# Redesigning a minibinder for a DUF4352 protein

The target is a DUF4352 domain-containing protein from Candidatus Dojkabacteria.

Target sequence: MLMTGCSFEKEIEMLTPEWIDSSGSEAEVRLQDLSALIKVNRYATAVDTDDDLQLVLFELEIVNLSNNYFPCSSSFFTIGIGESDFTQAEYLPNNLLIEDLPVKEIYINESCQGVIAFWLPIDSDTSDIALEFNGYYREATKYRIDFN

Starting binder: GPVVTRLELIELLDPLNKRLARLTRRWDAAAASGAADEDDAPHKEVRARVDGEDVELPDGVLPDEPRVESITVNGVTAEGITDPDALLAAFPDL

Folding the sequences together gives this model.
């Protein structure tokens, strides 16, 4: 009898965020001649933690207010703590069954919805988070998006 | 270099930006614990040369109809690449 193999199928542990409702949280933003309404529908903190980090999530809805297509990307968003440096969005972890915010054009009179993700230090005070829309546009305007 | 739309440029840069953010976060964590080699610190910017000027993302301002000459991520420069898969392949260490 050969030794039994150590191969076994690893169980996938799915993340289940504890969402906090942010209804009524929204900001109007501009990219040159384009404009959109950005809504934060809900958010979650400490979704996945390890020794040094926590995962923070925002479910966004972006509503095109323009008479032209509005580009959509999570790369438009950063997060900071208090007045500290802002951190870029990352991909959602692969064990989170939720739709990420797509990279696409939002048609006239339409919207798109999805989740963006940030990794922050585990000891971050998540009550002092600042979410910003920065856009890749020549008018480098930053828009603060309230979500509490 | 090729001229693209703003959306096309964002589509090209988005995965690079995401991968650099992860690399930077991992390095920062290692540095905080004293485990990082300072010589391995990532260059913390995605930069594109557009219309003869460098644009540092995401804080940069993109012109109308950008002409993309090169893209630099973590000290590595790719010139004249607008195919998304080829661009990602140009940065294997991300």
């Amino acid at each position: 009898m050969l030794m039994t193999g150590c191969s076994f199928e690893k169980e996938i542990e799915m993340l289940t965020p504890e969402w906090i409702d942010s209804s009524g949280s929204e900001a109007e933003v501009r990219l040159q001649d384009l404009s959109a309404l950005i809504k934060v529908n809900r958010y979650a903190t400490a979704v996945d933690t390890d020794d040094d980090l926590q995962l923070v999530l925002f479910e966004l809805e972006i509503v095109n207010l323009s008479n032209n297509y509005f580009p959509c990307s999570s790369s438009f968003f950063t997060i900071g703590i208090g007045e500290s440096d802002f951190t870029q969005a990352e991909y959602l972890p692969n064990n989170l069954l939720i739709e990420d915010l797509p990279v696409k054009e939002i048609y006239i009179n339409e919207s798109c919805q999805g989740v963006i993700a940030f990794w922050l230090p585990i000891d971050s005070d998540t009550s002092d988070i600042a979410l910003e829309f920065n856009g890749y546009y020549r008018e480098a305007t930053k828009y603060r998006i309230d979500f509490n | 270099g090729p001229v693209v739309t703003r959306l096309e440029l964002i589509e090209l840069l988005d995965p690079l930006n995401k991968r650099l953010a992860r690399l930077t976060r991992r390095w920062d964590a290692a540095a905080a614990s004293g485990a990082a080699d300072e010589d391995d610190a990532p260059h913390k910017e995605v930069r594109a040369r557009v219309d003869g000027e460098d644009v540092e993302l995401p804080d940069g301002v993109l012109p109308d109809e950008p002409r993309v000459e090169s893209i630099t991520v973590n000290g590595v420069t790719a010139e004249g690449i607008t195919d998304p898969d080829a661009l990602l392949a140009a940065f294997p260490d991300l």

All structures and binding effects here are computational predictions, and none is a laboratory measurement.

## 1. Positions 17 and 18

What happens to binding with N to Y at binder position 17 and K to R at position 18?

Prediction: Greatly reduced binding.

In the binder's first helix, N17 only grazes the target, while K18 hydrogen-bonds to target S74 and rests against A89, E90 and Y91. Both replacements are bulkier and may crowd this patch, but the variant cannot be placed reliably. The starting design remains the running best.

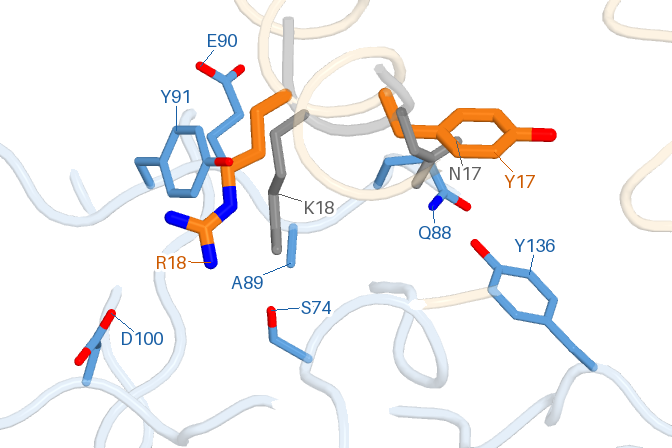
N17Y and K18R overlaid on the earlier pose, with old side chains gray, new ones orange and target residues, including S74, E90 and Y91, blue. Each close-up shows one of several predicted models, with close polar atoms joined by dashes; the text follows the consensus of the predictions, so the two can differ.

## 2. Positions 10, 15 and 61

Do I to K at position 10, P to R at 15 and V to S at 61 raise, lower or preserve binding?

Prediction: They lower it.

Binder I10 sits against the aromatic target residues F76 and Y136, P15 brushes target Y91, and V61 meets target A140. A charge may be unwelcome beside those rings, though with no dependable pose and three substitutions, the cause is uncertain. None is kept.

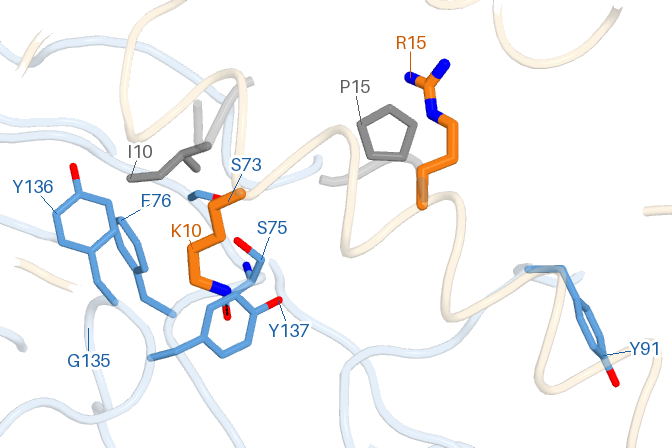
I10K and P15R with target F76, Y91 and Y136.

## 3. Positions 11 and 18

Do E to A at position 11 and K to R at 18 disrupt association with the target?

Prediction: Yes, association is disrupted.

Binder E11 hardly reaches target V103, so suspicion falls on replacing the well-connected K18. Arginine keeps the charge, but its broad, flat tip may fit poorly beside target S74. No clear pose emerges to check this, and the pair is dropped.

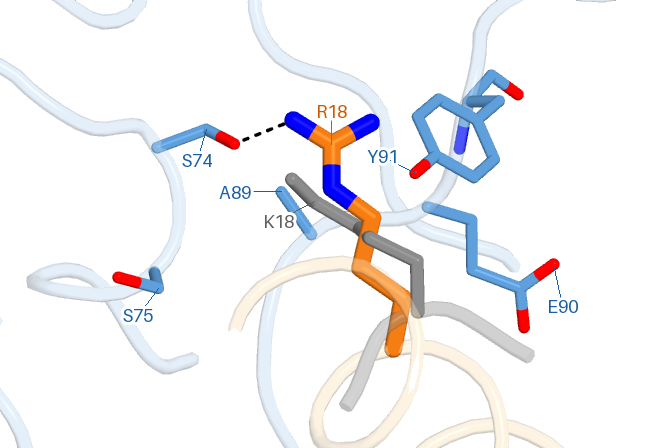
K18R with target S74, E90 and Y91.

## 4. Position 28

What is the consequence of D to R at position 28?

Prediction: Enhanced binding.

Binder D28, late in the first helix, has no lasting contact with the target. The longer arginine reaches the backbone of target F86 and forms a hydrogen bond, which plausibly explains the gain. Reversing the charge may also suit this acidic target. This variant becomes the running best.

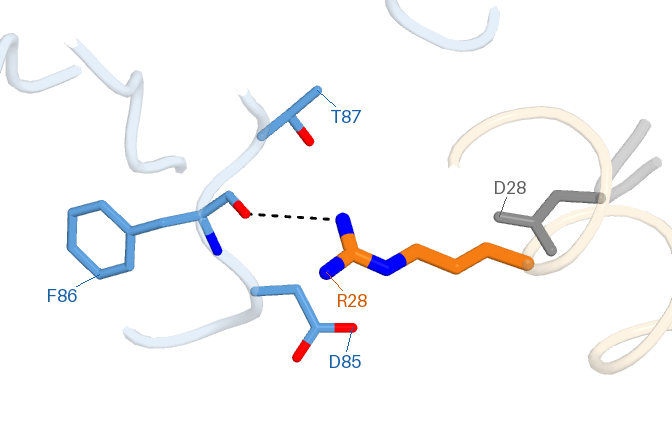
D28R with target D85, F86 and T87.

## 5. Position 7

Does L to R at position 7 raise, lower or preserve binding?

Prediction: It lowers it sharply.

Binder L7 lies against target K104 and E105, whose side chains offer nonpolar stems beneath their charged tips. Arginine presumably spoils that packing and brings a positive charge near K104. The model finds no convincing pose, and leucine stays.

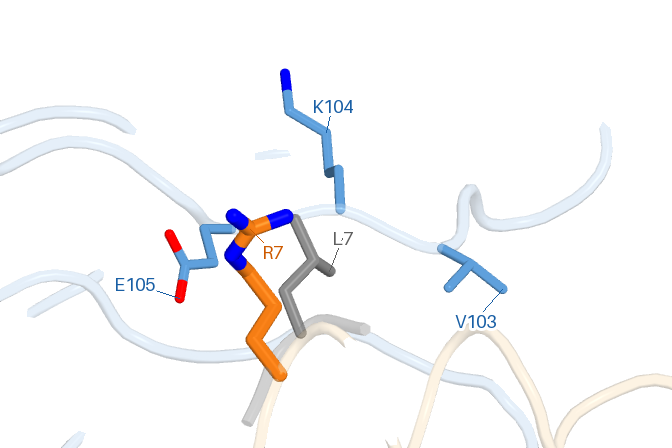
L7R overlaid on the earlier pose, with target V103, K104 and E105.

## 6. Positions 60 and 61

Do G to F at position 60 and V to S at 61 disrupt association?

Prediction: Yes, association is weakened.

In this binder loop, G60 makes a backbone-to-backbone hydrogen bond with target Y136. F60 instead bonds through its backbone to target Q32 and leans on P71, while S61 loses valine's faint contact with target R138. The new contacts apparently fail to repay the old ones, and neither substitution is kept.

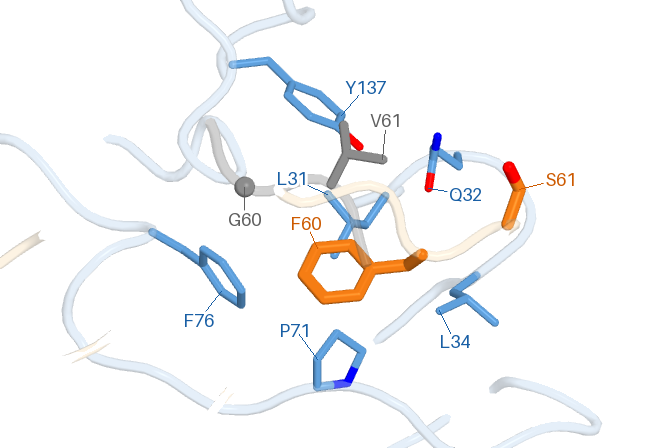
G60F and V61S, with the old binder overlaid on the new pose, near target Q32, P71 and Y137.

## 7. Positions 22, 25 and 62

How does binding respond to R to Q at position 22, R to K at 25 and L to T at 62?

Prediction: Much weaker binding.

Binder R22 and L62 touch the target only lightly, but R25 forms a salt bridge with target E90 and lies against W119. That makes position 25 the likeliest cause, although the variant has no trustworthy pose to inspect. The running best stands.

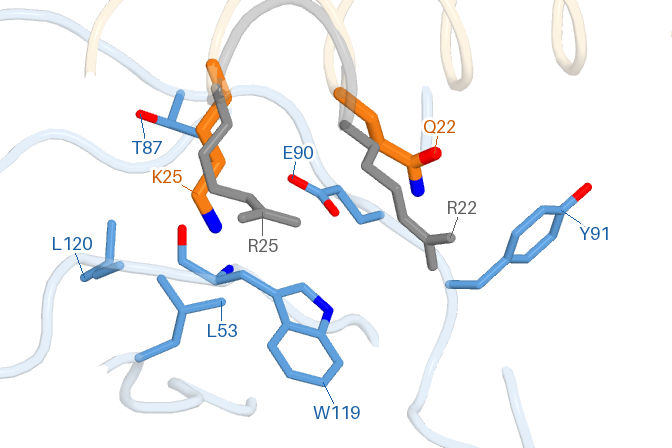
R25K and R22Q overlaid on the earlier pose, with target E90 and W119.

## 8. Positions 7 and 61

Do L to F at position 7 and V to P at 61 raise, lower or preserve binding?

Prediction: They raise it.

Binder F7 keeps leucine's contacts with target K104 and E105 and extends to the nonpolar P71 and V103. P61 settles against target Q32 and may stiffen its loop. Either could be responsible, and both join R28 in the running best.

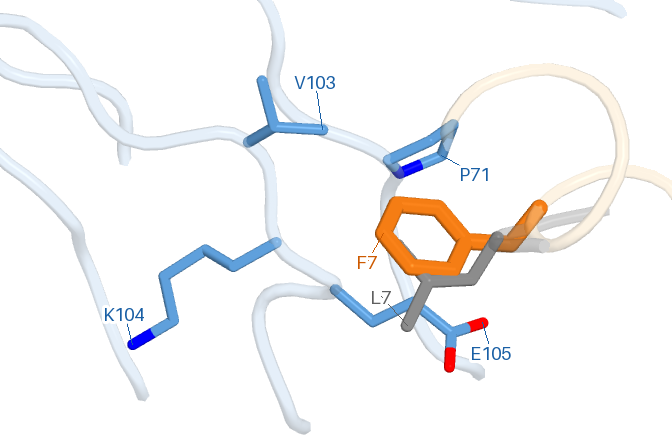
L7F with target P71, V103, K104 and E105.

## 9. Position 25

Does R to K at position 25, on its own, disrupt association?

Prediction: Yes, association is severely disrupted.

The variant has no reliable pose despite keeping its charge. Binder R25 can offer target E90 paired hydrogen bonds while laying its flat guanidinium group against target W119. The shorter lysine probably cannot do both jobs, which could also account for variant 7. Arginine stays.

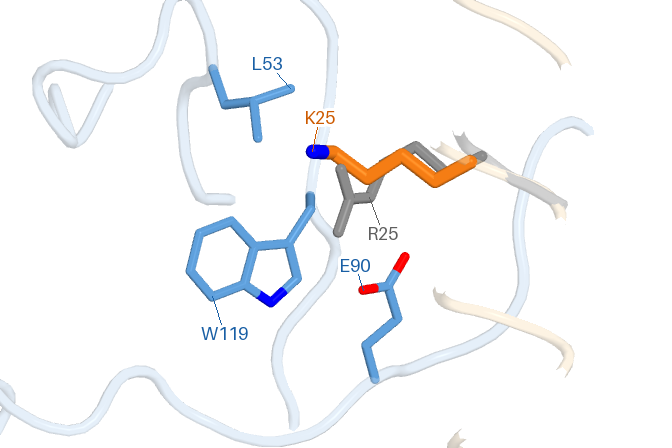
R25K overlaid on the earlier pose, with target L53, E90 and W119.

## 10. Positions 10, 28 and 60

What follows from I to L at position 10, R to L at 28 and G to P at 60?

Prediction: Greatly reduced binding.

Binder I10 nestles among target P71, F76 and Y136, where shape may matter as well as hydrophobicity. Leucine at 28 cannot make arginine's hydrogen bond to target F86, and proline restricts the backbone at 60, which skims target Y137. The pose is unresolved, the effects cannot be separated, and all are discarded.

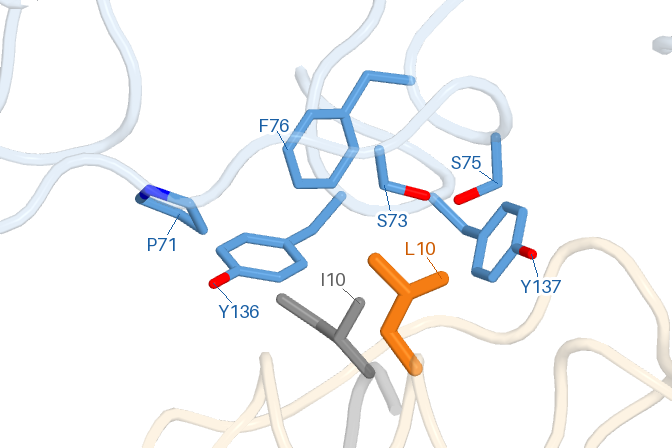
I10L with target P71, F76 and Y136.

## 11. Positions 7, 25 and 28

Do F to L at position 7, R to K at 25 and R to N at 28 raise, lower or preserve binding?

Prediction: They lower it substantially.

The binder gives up the ring beside target P71 and V103, and both arginines that reach target E90 and F86. No credible pose results. Since lysine at 25 is very damaging alone, this says little about the other two substitutions. The running best is unchanged.

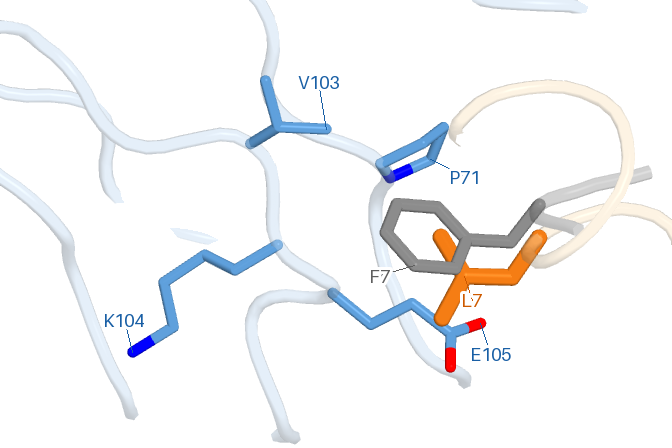
F7L overlaid on the earlier pose, with target P71, V103, K104 and E105.

## 12. Positions 6, 13 and 44

Do R to K at position 6, L to F at 13 and K to Q at 44 disrupt association?

Prediction: Yes, association is strongly disrupted.

Binder R6 rests on target Q32 and L13 on target Y136, while K44 has no persistent contact. Shorter reach at 6 or extra bulk at 13 might be responsible, but without a settled pose the contacts cannot explain the loss. The variant is set aside.

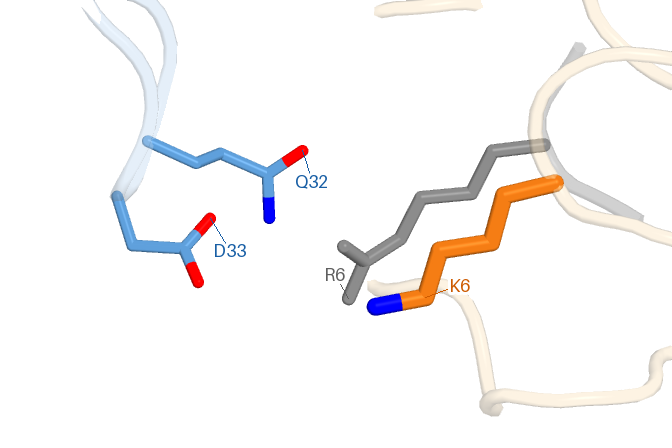
R6K overlaid on the earlier pose, with target Q32 and D33.

## 13. Positions 7, 11 and 21

What happens with F to H at position 7, E to M at 11 and A to Y at 21?

Prediction: Much weaker binding.

Histidine brings polarity to the binder's contact with target P71 and V103, and methionine replaces a marginal contact with V103. Binder A21 sits just off target Q88, A89 and E90, perhaps leaving too little room for tyrosine. The model cannot place this variant with confidence, so these remain guesses. Nothing carries forward.

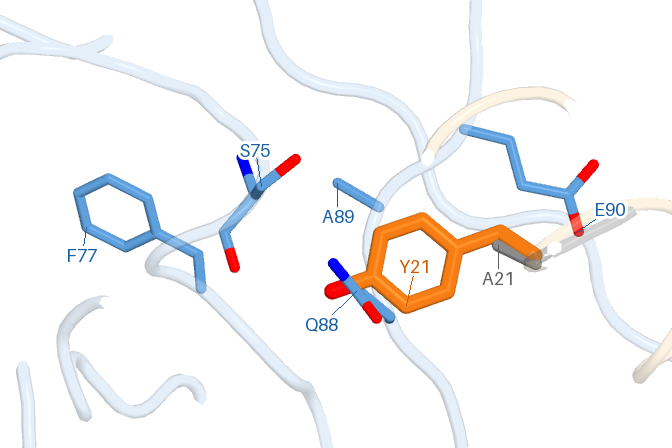
A21Y overlaid on the earlier pose, with target Q88, A89 and E90.

## 14. Position 18

Does K to T at position 18 raise, lower or preserve binding?

Prediction: It lowers it sharply.

Binder K18 now hydrogen-bonds to target S74 and S75 and lies along E90 and Y91. Threonine is uncharged and probably too short to do this, and no firm pose is found. Together with the arginine variants, this suggests a need for lysine's long, slender shape. K18 stays.

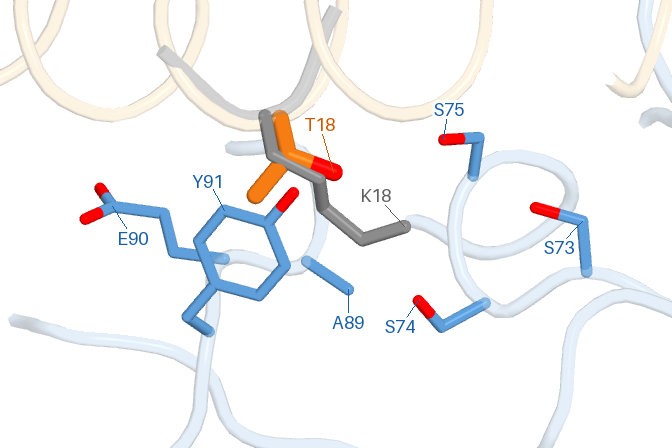
K18T overlaid on the earlier pose, with target S74, S75, E90 and Y91.

## 15. Positions 10, 11 and 28

Do I to V at position 10, E to K at 11 and R to H at 28 disrupt association?

Prediction: Yes, association is disrupted.

The smaller binder V10 keeps target Y136 but loses P71 and F76, and H28 misses the F86 backbone. As the pose shifts, binder D14 loses its hydrogen bonds to target S73 and S75, and P61 leaves target Q32. New packing by binder K11, R6 and L13, on target V103, Y136 and Y137 respectively, seems insufficient compensation. The running best holds.

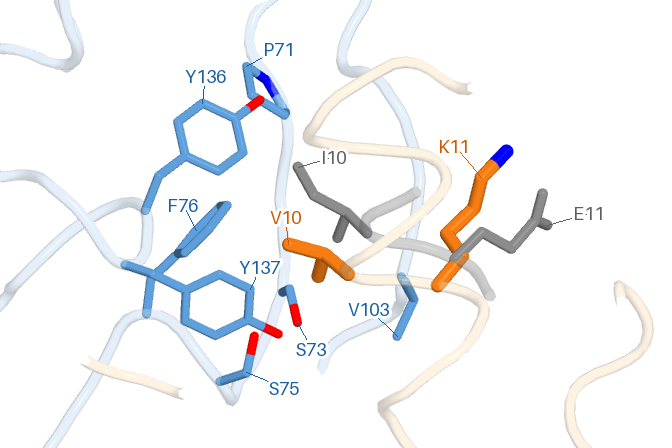
I10V and E11K with target P71, F76, V103 and Y136.

## 16. Positions 7, 57 and 82

How does binding respond to F to L at position 7, L to F at 57 and T to V at 82?

Prediction: Greatly enhanced binding.

Binder L7 retreats to target K104 and E105, and position 82 makes no steady contact before or after. On the binder's second strand, F57 reaches target S75, where leucine had no stable hold. Binder P58 also meets S75, N17 hydrogen-bonds to it and K18 gains target A89, while P61 lets go of target Q32. A closer fit around S75 may explain the gain, though no substitution is isolated. This becomes the running best.

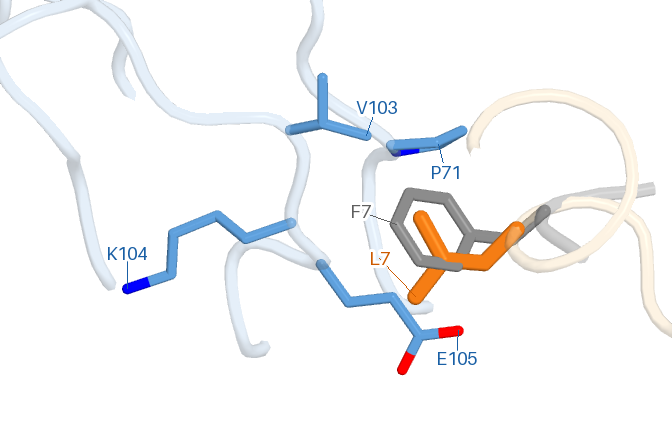
F7L with target P71, V103, K104 and E105.

## What this target wants

Variant 16 is the best overall, with predicted binding far better than the start and a confidently modelled interface. It carries D to R at position 28, L to F at 57, V to P at 61 and T to V at 82.

Final binder: GPVVTRLELIELLDPLNKRLARLTRRWRAAAASGAADEDDAPHKEVRARVDGEDVEFPDGPLPDEPRVESITVNGVTAEGIVDPDALLAAFPDL

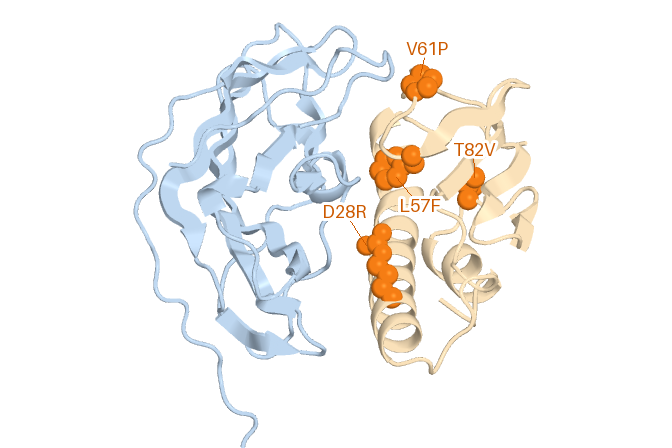
The final complex, with the target pale blue, the binder pale orange and side chains that differ from the start as orange spheres.

The predictions favor a first helix with a hydrophobic residue at 7 against target K104 and E105, and isoleucine at 10 against target P71 and F76. Binder D14, N17 and K18 supply hydrogen bonds to the target's S73 to S75 stretch, and R25 pairs with target E90 beside L53 and W119. Arginine at 28 helps when introduced alone, although its hydrogen bond is not among the final design's main contacts.

Beyond the helix, the favored design sets F57 and P58 against target S75, hydrogen-bonds D59 to target N134, and places L62 against target L31 and F76.

The clearest things to avoid, each predicted to be very costly alone, are arginine at 7, threonine at 18 and lysine at 25. Arginine at 18, replacements for I10 and bulk at 21 also look unfavorable, though they appear only in combinations.